# Editing a minibinder against a bacterial ArsR family regulator

The binder covers a mostly helical surface of its target, a bacterial transcriptional regulator of the ArsR family. Aromatic and aliphatic side chains lie among charged ones here, facing a minibinder of 66 residues and three helices.

Target sequence: MSRPSATVAKRDPVPVFAALGDTNRLMLVLTLRDGQSRSISRLTSDFRMSRQAITKHLHVLEQAGIVRSRRVGRENHFSYVPEPIEDVRSYLDRVCEEWDDALSRLKSFVED

Starting binder sequence: SKNYSKKDLKKLERMPAVLKKTRAYLEDFDNGDDEIDEDVVDAYFAAAAEYVFSEDFDDVMALAAQ

Backbone model:
């Protein structure tokens, strides 16, 4: 019997969870979510963090697919990519529903 | 093979709470009105990542797939 694929993630959720597990990275995502791309220089001035720290955080977000970089002149600009977070949210919706159903079946098995 | 007691079932019932709270936070985050709460960040995202790798999660999801 073939397995239902309802819990198969469209994307590995772990890199997305890890990328969002830092307050500074969450603030960077909130800033970029308006759809405007921003240079590292502008982000550095807005966040009171060193350029090196901003760059490190942006690389983590980029490796998770949450932001995309483009070179514009001498600087990299970063913009938000919505799909990873949307995909993880959809995954959690399915997991929560299937988990509740599975627990109901397990409770019936144990109690009987 | 695992034997599940009623105590074990109660422990497993608490696991969806972490995922449900992470889901709710992401929904608020997508709406743009969410404030950053450092306790939520550490409690939900790190715990959700650890839970998804757990053997208990795999076992329950295999049952759900039947």
């Amino acid at each position: 019997m073939s397995r239902p694929s309802a819990t198969v993630a469209k994307r590995d959720p772990v890199p997305v969870f890890a990328a969002l597990g830092d307050t500074n990275r969450l603030m960077l995502v909130l800033t970029l979510r308006d759809g405007q791309s921003r240079s590292i220089s502008r982000l550095t001035s807005d966040f009171r963090m060193s350029r090196q720290a901003i760059t490190k955080h942006l690389h983590v977000l980029e490796q998770a697919g949450i932001v995309r970089s483009r070179r514009v002149g001498r600087e990299n600009h970063f913009s938000y990519v919505p799909e990873p977070i949307e995909d993880v949210r959809s995954y959690l919706d399915r997991v929560c529903e299937e988990w509740d159903d599975a627990l109901s079946r397990l409770k019936s098995f144990v109690e009987d | 093979s695992k034997n599940y007691s009623k105590k074990d079932l109660k422990k497993l019932e608490r696991m969806p709470a972490v995922l449900k709270k992470t889901r709710a936070y992401l929904e608020d985050f997508d709406n743009g009105d969410d404030e950053i709460d450092e306790d939520v960040v550490d409690a939900y995202f790190a715990a959700a990542a650890e839970y998804v790798f757990s053997e208990d999660f795999d076992d329950v999801m295999a049952l759900a797939a039947q």

All structures and outcomes come from computation, and real binding may differ. Each design edits the working design, the best so far, which at first is the starting binder.

## Design 1: Y25->V

Binder Y25, in helix 1, only grazes target L26. Carrying Y25->V, the binder is predicted to bind worse than the working design. No reliable pose emerges, and so faint a contact does not explain the loss.

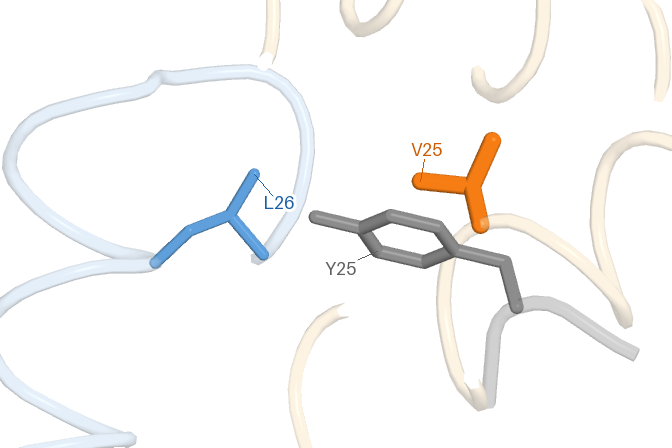
Y25->V beside target L26, with the old side chain gray, the new one orange and the target blue. The close-ups each come from a single predicted structure, whose polar contacts are dashed; a bond that most other predictions lack is treated as absent in the text.

## Design 2: T22->F and A65->Q

Binder T22 in helix 1 rests on target L92, and binder A65 in helix 3 meets target R3. With both edits, predicted binding suffers. The binder's placement is uncertain, and neither edit can be blamed alone.

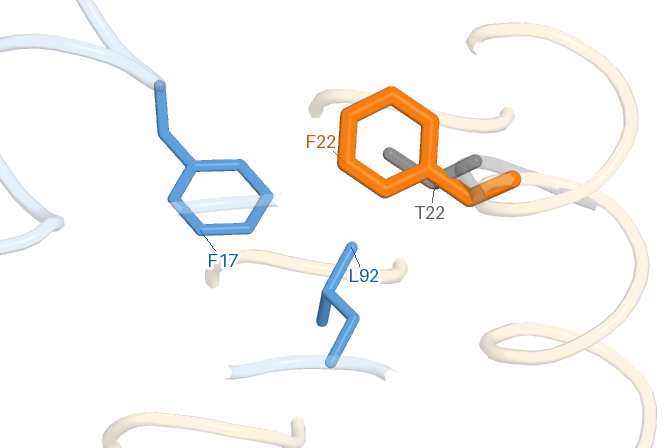
T22->F with target F17 and L92.

## Design 3: I36->L and A48->W

The binder's loop residue I36 touches target L26 and L30, while its helix 2 residue A48 touches target F17. If both edits are introduced, the computed verdict is impairment. Tryptophan may be too bulky, but there is no dependable pose, and the effects cannot be separated.

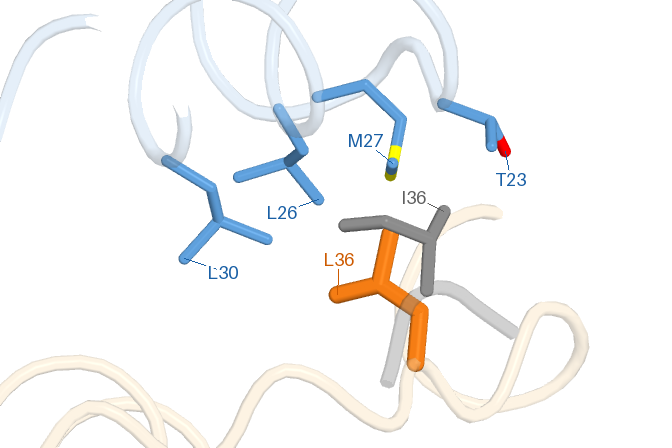
I36->L with target T23, L26, M27 and L30.

## Design 4: R23->V

Binder R23, in helix 1, lies against target L92, D93 and C96, forming a salt bridge with D93. The modelled complex bearing R23->V is likely looser than the working design's. Its geometry is unresolved, though a short, nonpolar valine probably suits this partly charged patch poorly.

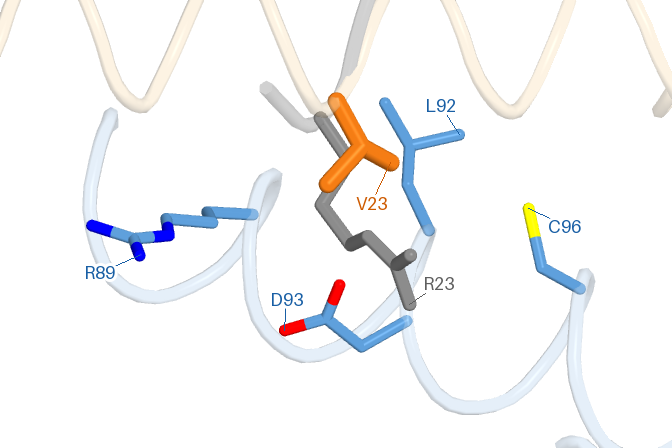
R23->V with target R89, L92, D93 and C96.

## Design 5: P16->G

Binder P16 sits within helix 1, against target W99. Introducing P16->G greatly raises predicted affinity, and this becomes the working design. Glycine hardly reaches W99, but binder L19 now meets that ring, and binder L63 meets target A102. Removing proline plausibly relieves strain and crowding, letting the helix settle against the target.

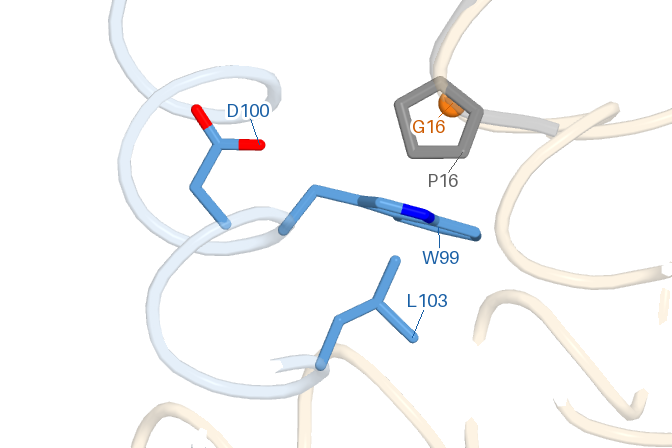
P16->G with target W99, D100 and L103.

## Design 6: G16->T

Binder G16 makes only glancing contact with target W99. The G16->T variant is predicted to bind far worse, so glycine stays. Threonine touches and hydrogen-bonds to W99, but binder L12 loses its backbone hydrogen bond to that residue, and binder L63 leaves target A102. A side chain branching so near the backbone may disturb the surrounding fit.

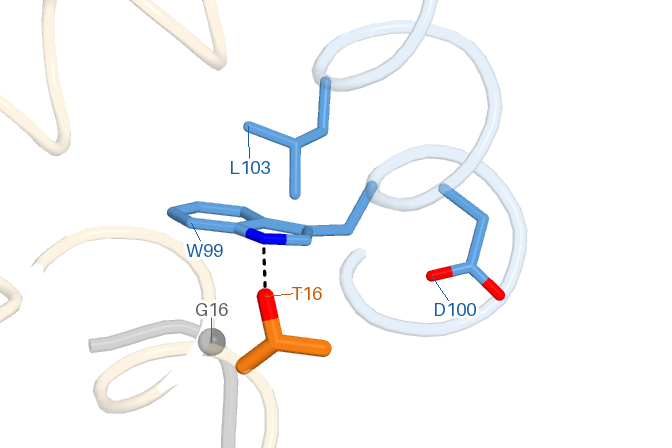
G16->T with target W99, D100 and L103.

## Design 7: D42->A

Binder D42, in helix 2, has no persistent target contact. Carrying D42->A, the binder improves in predicted binding, and the edit is kept. Alanine nestles against target G21 and D22, and binder D39 gains a hydrogen bond to target T23, while other contacts shift. Removing a negative charge near the target's acidic D22 probably eases the approach.

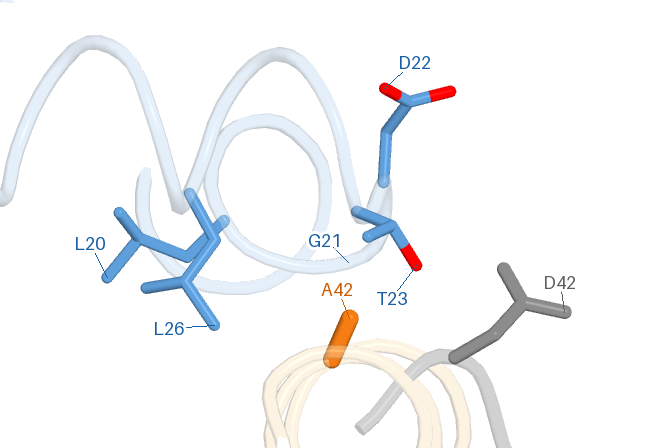
D42->A with target L20, G21, D22, T23 and L26.

## Design 8: M15->V

Binder M15, in helix 1, leans on target W99. With M15->V, computed binding suffers, so methionine stays. Valine still touches W99, but contacts rearrange elsewhere: binder L19 gains target V95, for example, while binder L63 loses target A102. Flexible methionine may fit the ring better than short, branched valine.

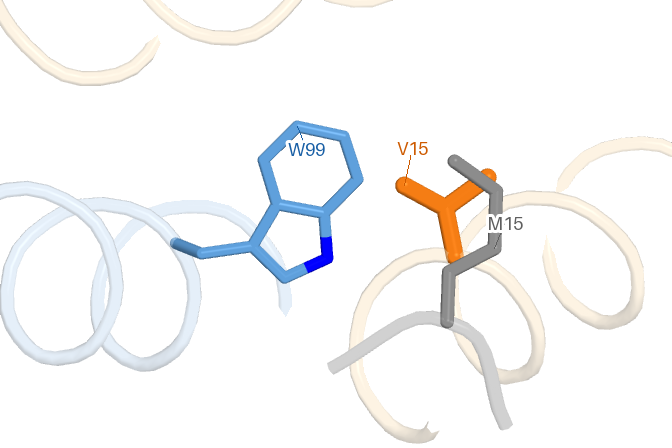
M15->V with target W99.

## Design 9: F29->I and F53->Q

Binder F29, in helix 1, touches target L26, V29, L30, Y80 and I85, with a backbone hydrogen bond to target R33. Binder F53, in helix 2, has no stable partner. With both edits, the predicted verdict is improvement, and both join the working design.

Isoleucine retains target L30 and the backbone bond, while glutamine meets target V14. Binder R23 regains its salt bridge to target D93, and binder D33 gains a backbone bond to target R33. Less aromatic bulk may allow better seating, but neither edit earns the credit alone.

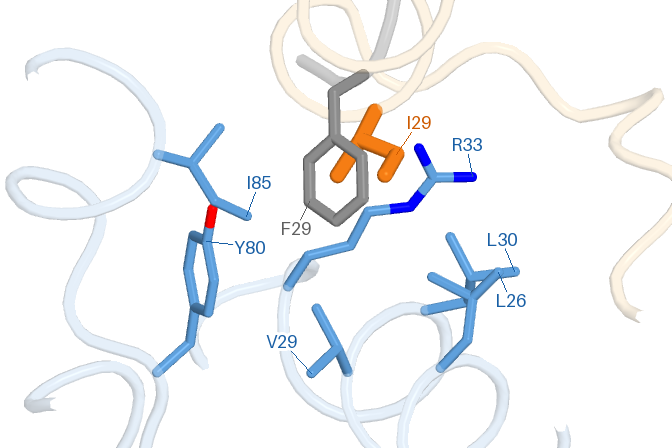
F29->I with target L26, V29, L30, R33, Y80 and I85.

## Design 10: G16->Y

Binder G16 still only brushes target W99. The modelled complex bearing G16->Y is likely about as tight as the working design's, which keeps glycine.

Tyrosine contacts target C96, W99, D100 and L103, hydrogen-bonding to D100 and the C96 backbone. Losses at binder L9 and L12 may offset these gains. Since a large ring is tolerated, the trouble with proline and threonine is probably their shape near the backbone.

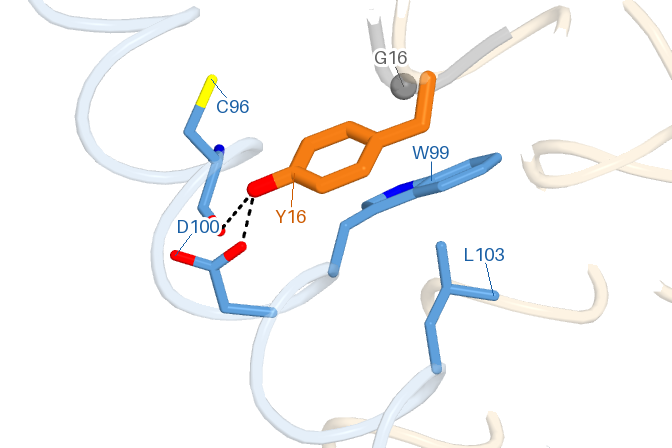
G16->Y with target C96, W99, D100 and L103.

## Design 11: D33->G

Binder D33, in a loop, makes a backbone hydrogen bond to target R33. Introducing D33->G leaves predicted affinity about the same, and the edit is not kept. The bond disappears, while binder I29 and E38 reach target L26, perhaps compensating.

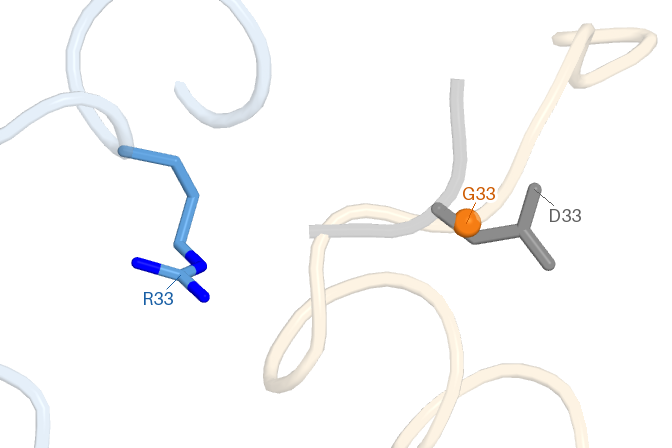
Binder D33->G with target R33.

## Design 12: R23->H

Binder R23 now touches target L92 and the similarly charged R89, and pairs with target D93. The R23->H variant is expected to bind much the same, so arginine stays. Histidine touches all three without the salt bridge. Relief of repulsion may balance that loss, and histidine, unlike valine, remains polar.

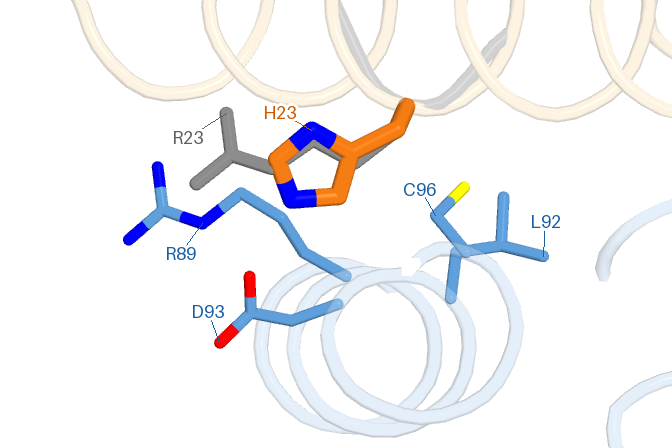
R23->H with target R89, L92, D93 and C96.

## Design 13: G32->Q and A49->L

The binder's loop residue G32 skims target R33, and its helix 2 residue A49 touches target F17 and A18. Carrying both edits, the binder is essentially unchanged in predicted binding, and neither is kept. Glutamine lies against target R33 and hydrogen-bonds to its backbone, while leucine adds target V14. The contacts do not explain why no benefit follows.

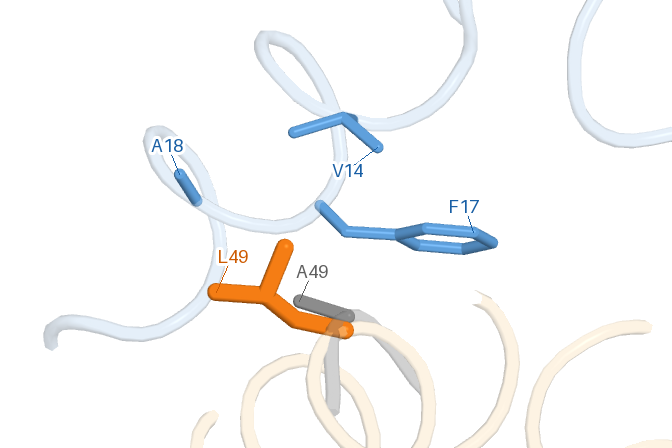
A49->L with target V14, F17 and A18.

## Design 14: E13->K

Binder E13, in helix 1, touches target L103 and forms a salt bridge with target K107. With E13->K, computed binding is largely unaffected, and the working design stands. Lysine keeps only the L103 contact. The salt bridge probably contributes little, as is common where water competes for the charges.

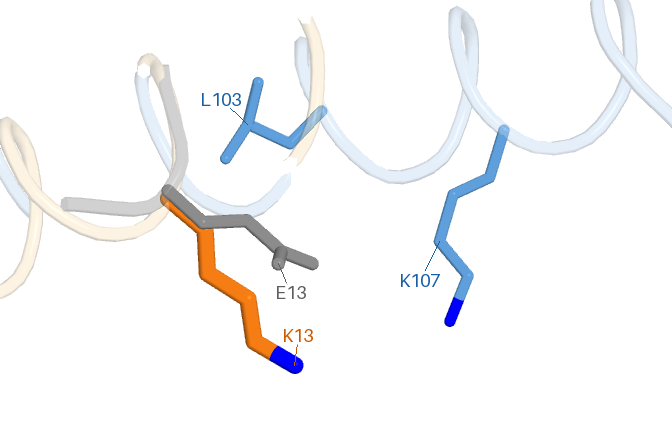
E13->K with target L103 and K107.

## Design 15: R23->L and V60->Y

Binder R23 meets target R89, L92 and D93, while binder V60, in helix 3, rests on target W99. If both edits are introduced, the predicted verdict is impairment, so neither is kept.

Leucine adds target C96 but lacks the salt bridge. Tyrosine touches target V95 and W99 and hydrogen-bonds to their backbones, while binder L12 loses its hold on W99. Crowding around that ring or lost polarity at binder position 23 could be responsible.

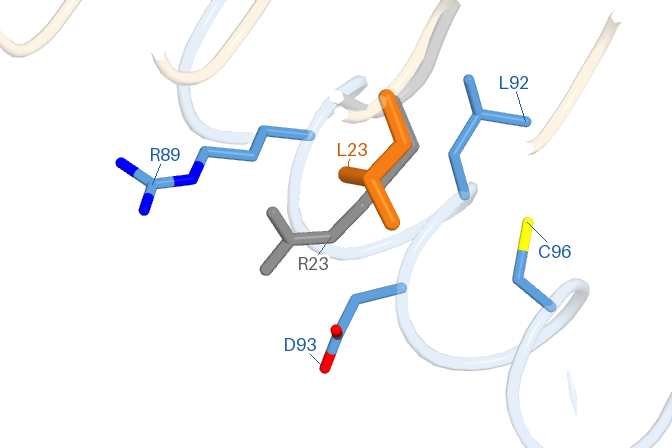
R23->L with target R89, L92, D93 and C96.

## Design 16: D33->L and F45->T

Binder D33 has its backbone bond to target R33, and binder F45, in helix 2, covers target F17 and L20. The modelled complex bearing both edits is likely little different, and the working design stands. Leucine preserves the backbone bond. Threonine loses F17 but keeps L20 and hydrogen-bonds to the backbone of target L20 and G21, possibly an even trade.

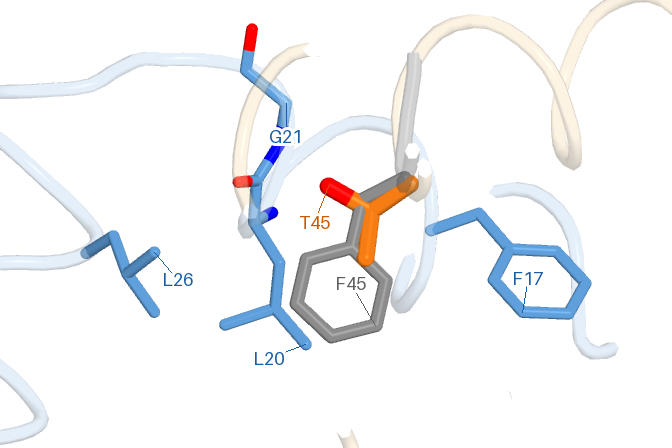
F45->T with target F17, L20, G21 and L26.

## Design 17: K20->R

Binder K20, in helix 1, touches target C96 and forms a salt bridge with target D100. Introducing K20->R roughly maintains predicted affinity, and lysine stays. Arginine makes the same contacts, suggesting that either positive side chain serves.

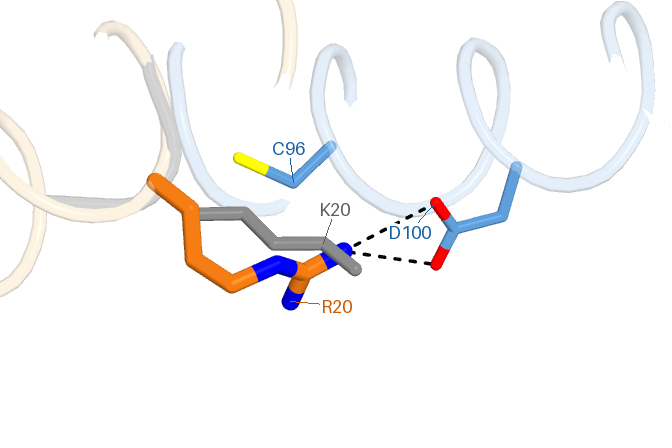
K20->R with target C96 and D100.

## The final design

Design 9 is the best overall. It carries P16->G, F29->I, D42->A and F53->Q, and is predicted to bind far better than the starting binder, with a confidently modelled interface.

Final binder sequence: SKNYSKKDLKKLERMGAVLKKTRAYLEDIDNGDDEIDEDVVAAYFAAAAEYVQSEDFDDVMALAAQ

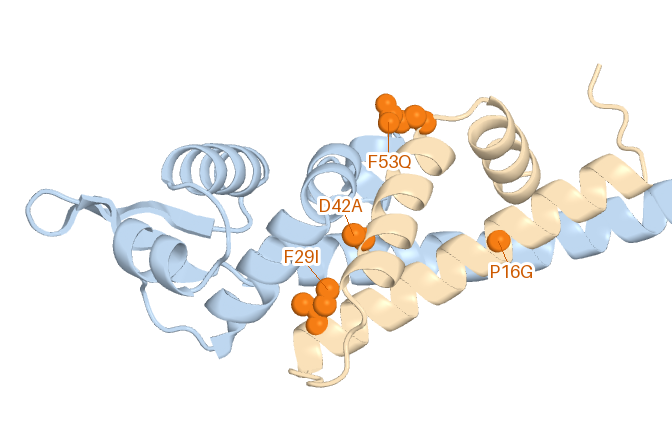
The final complex, with the target pale blue, the binder pale orange and side chains that differ from the start as orange spheres.

## What this target wants from a binder

The predictions favor a nonpolar enclosure for target W99, supplied by binder L12, M15, L19, F57, V60 and M61. Nearby, they favor glycine at binder position 16 and tolerate tyrosine. A second patch, around target F17, takes binder F45, A48, A49 and V52, with small, neutral alanine preferred to aspartate at position 42. Binder I29 and Q53 are favored as a pair.

Among the charged contacts, the predictions accept arginine or histidine at binder position 23 and lysine or arginine at 20, while the salt bridge at 13 appears dispensable.

In the binder, they disfavor proline or threonine at 16 and valine at 15, 23 or 25. Large aromatics at 22, 48 and 60 are suspect, though tested only alongside other edits. Overall, the predictions reward an unobstructed fit of the helices more than additional contacts.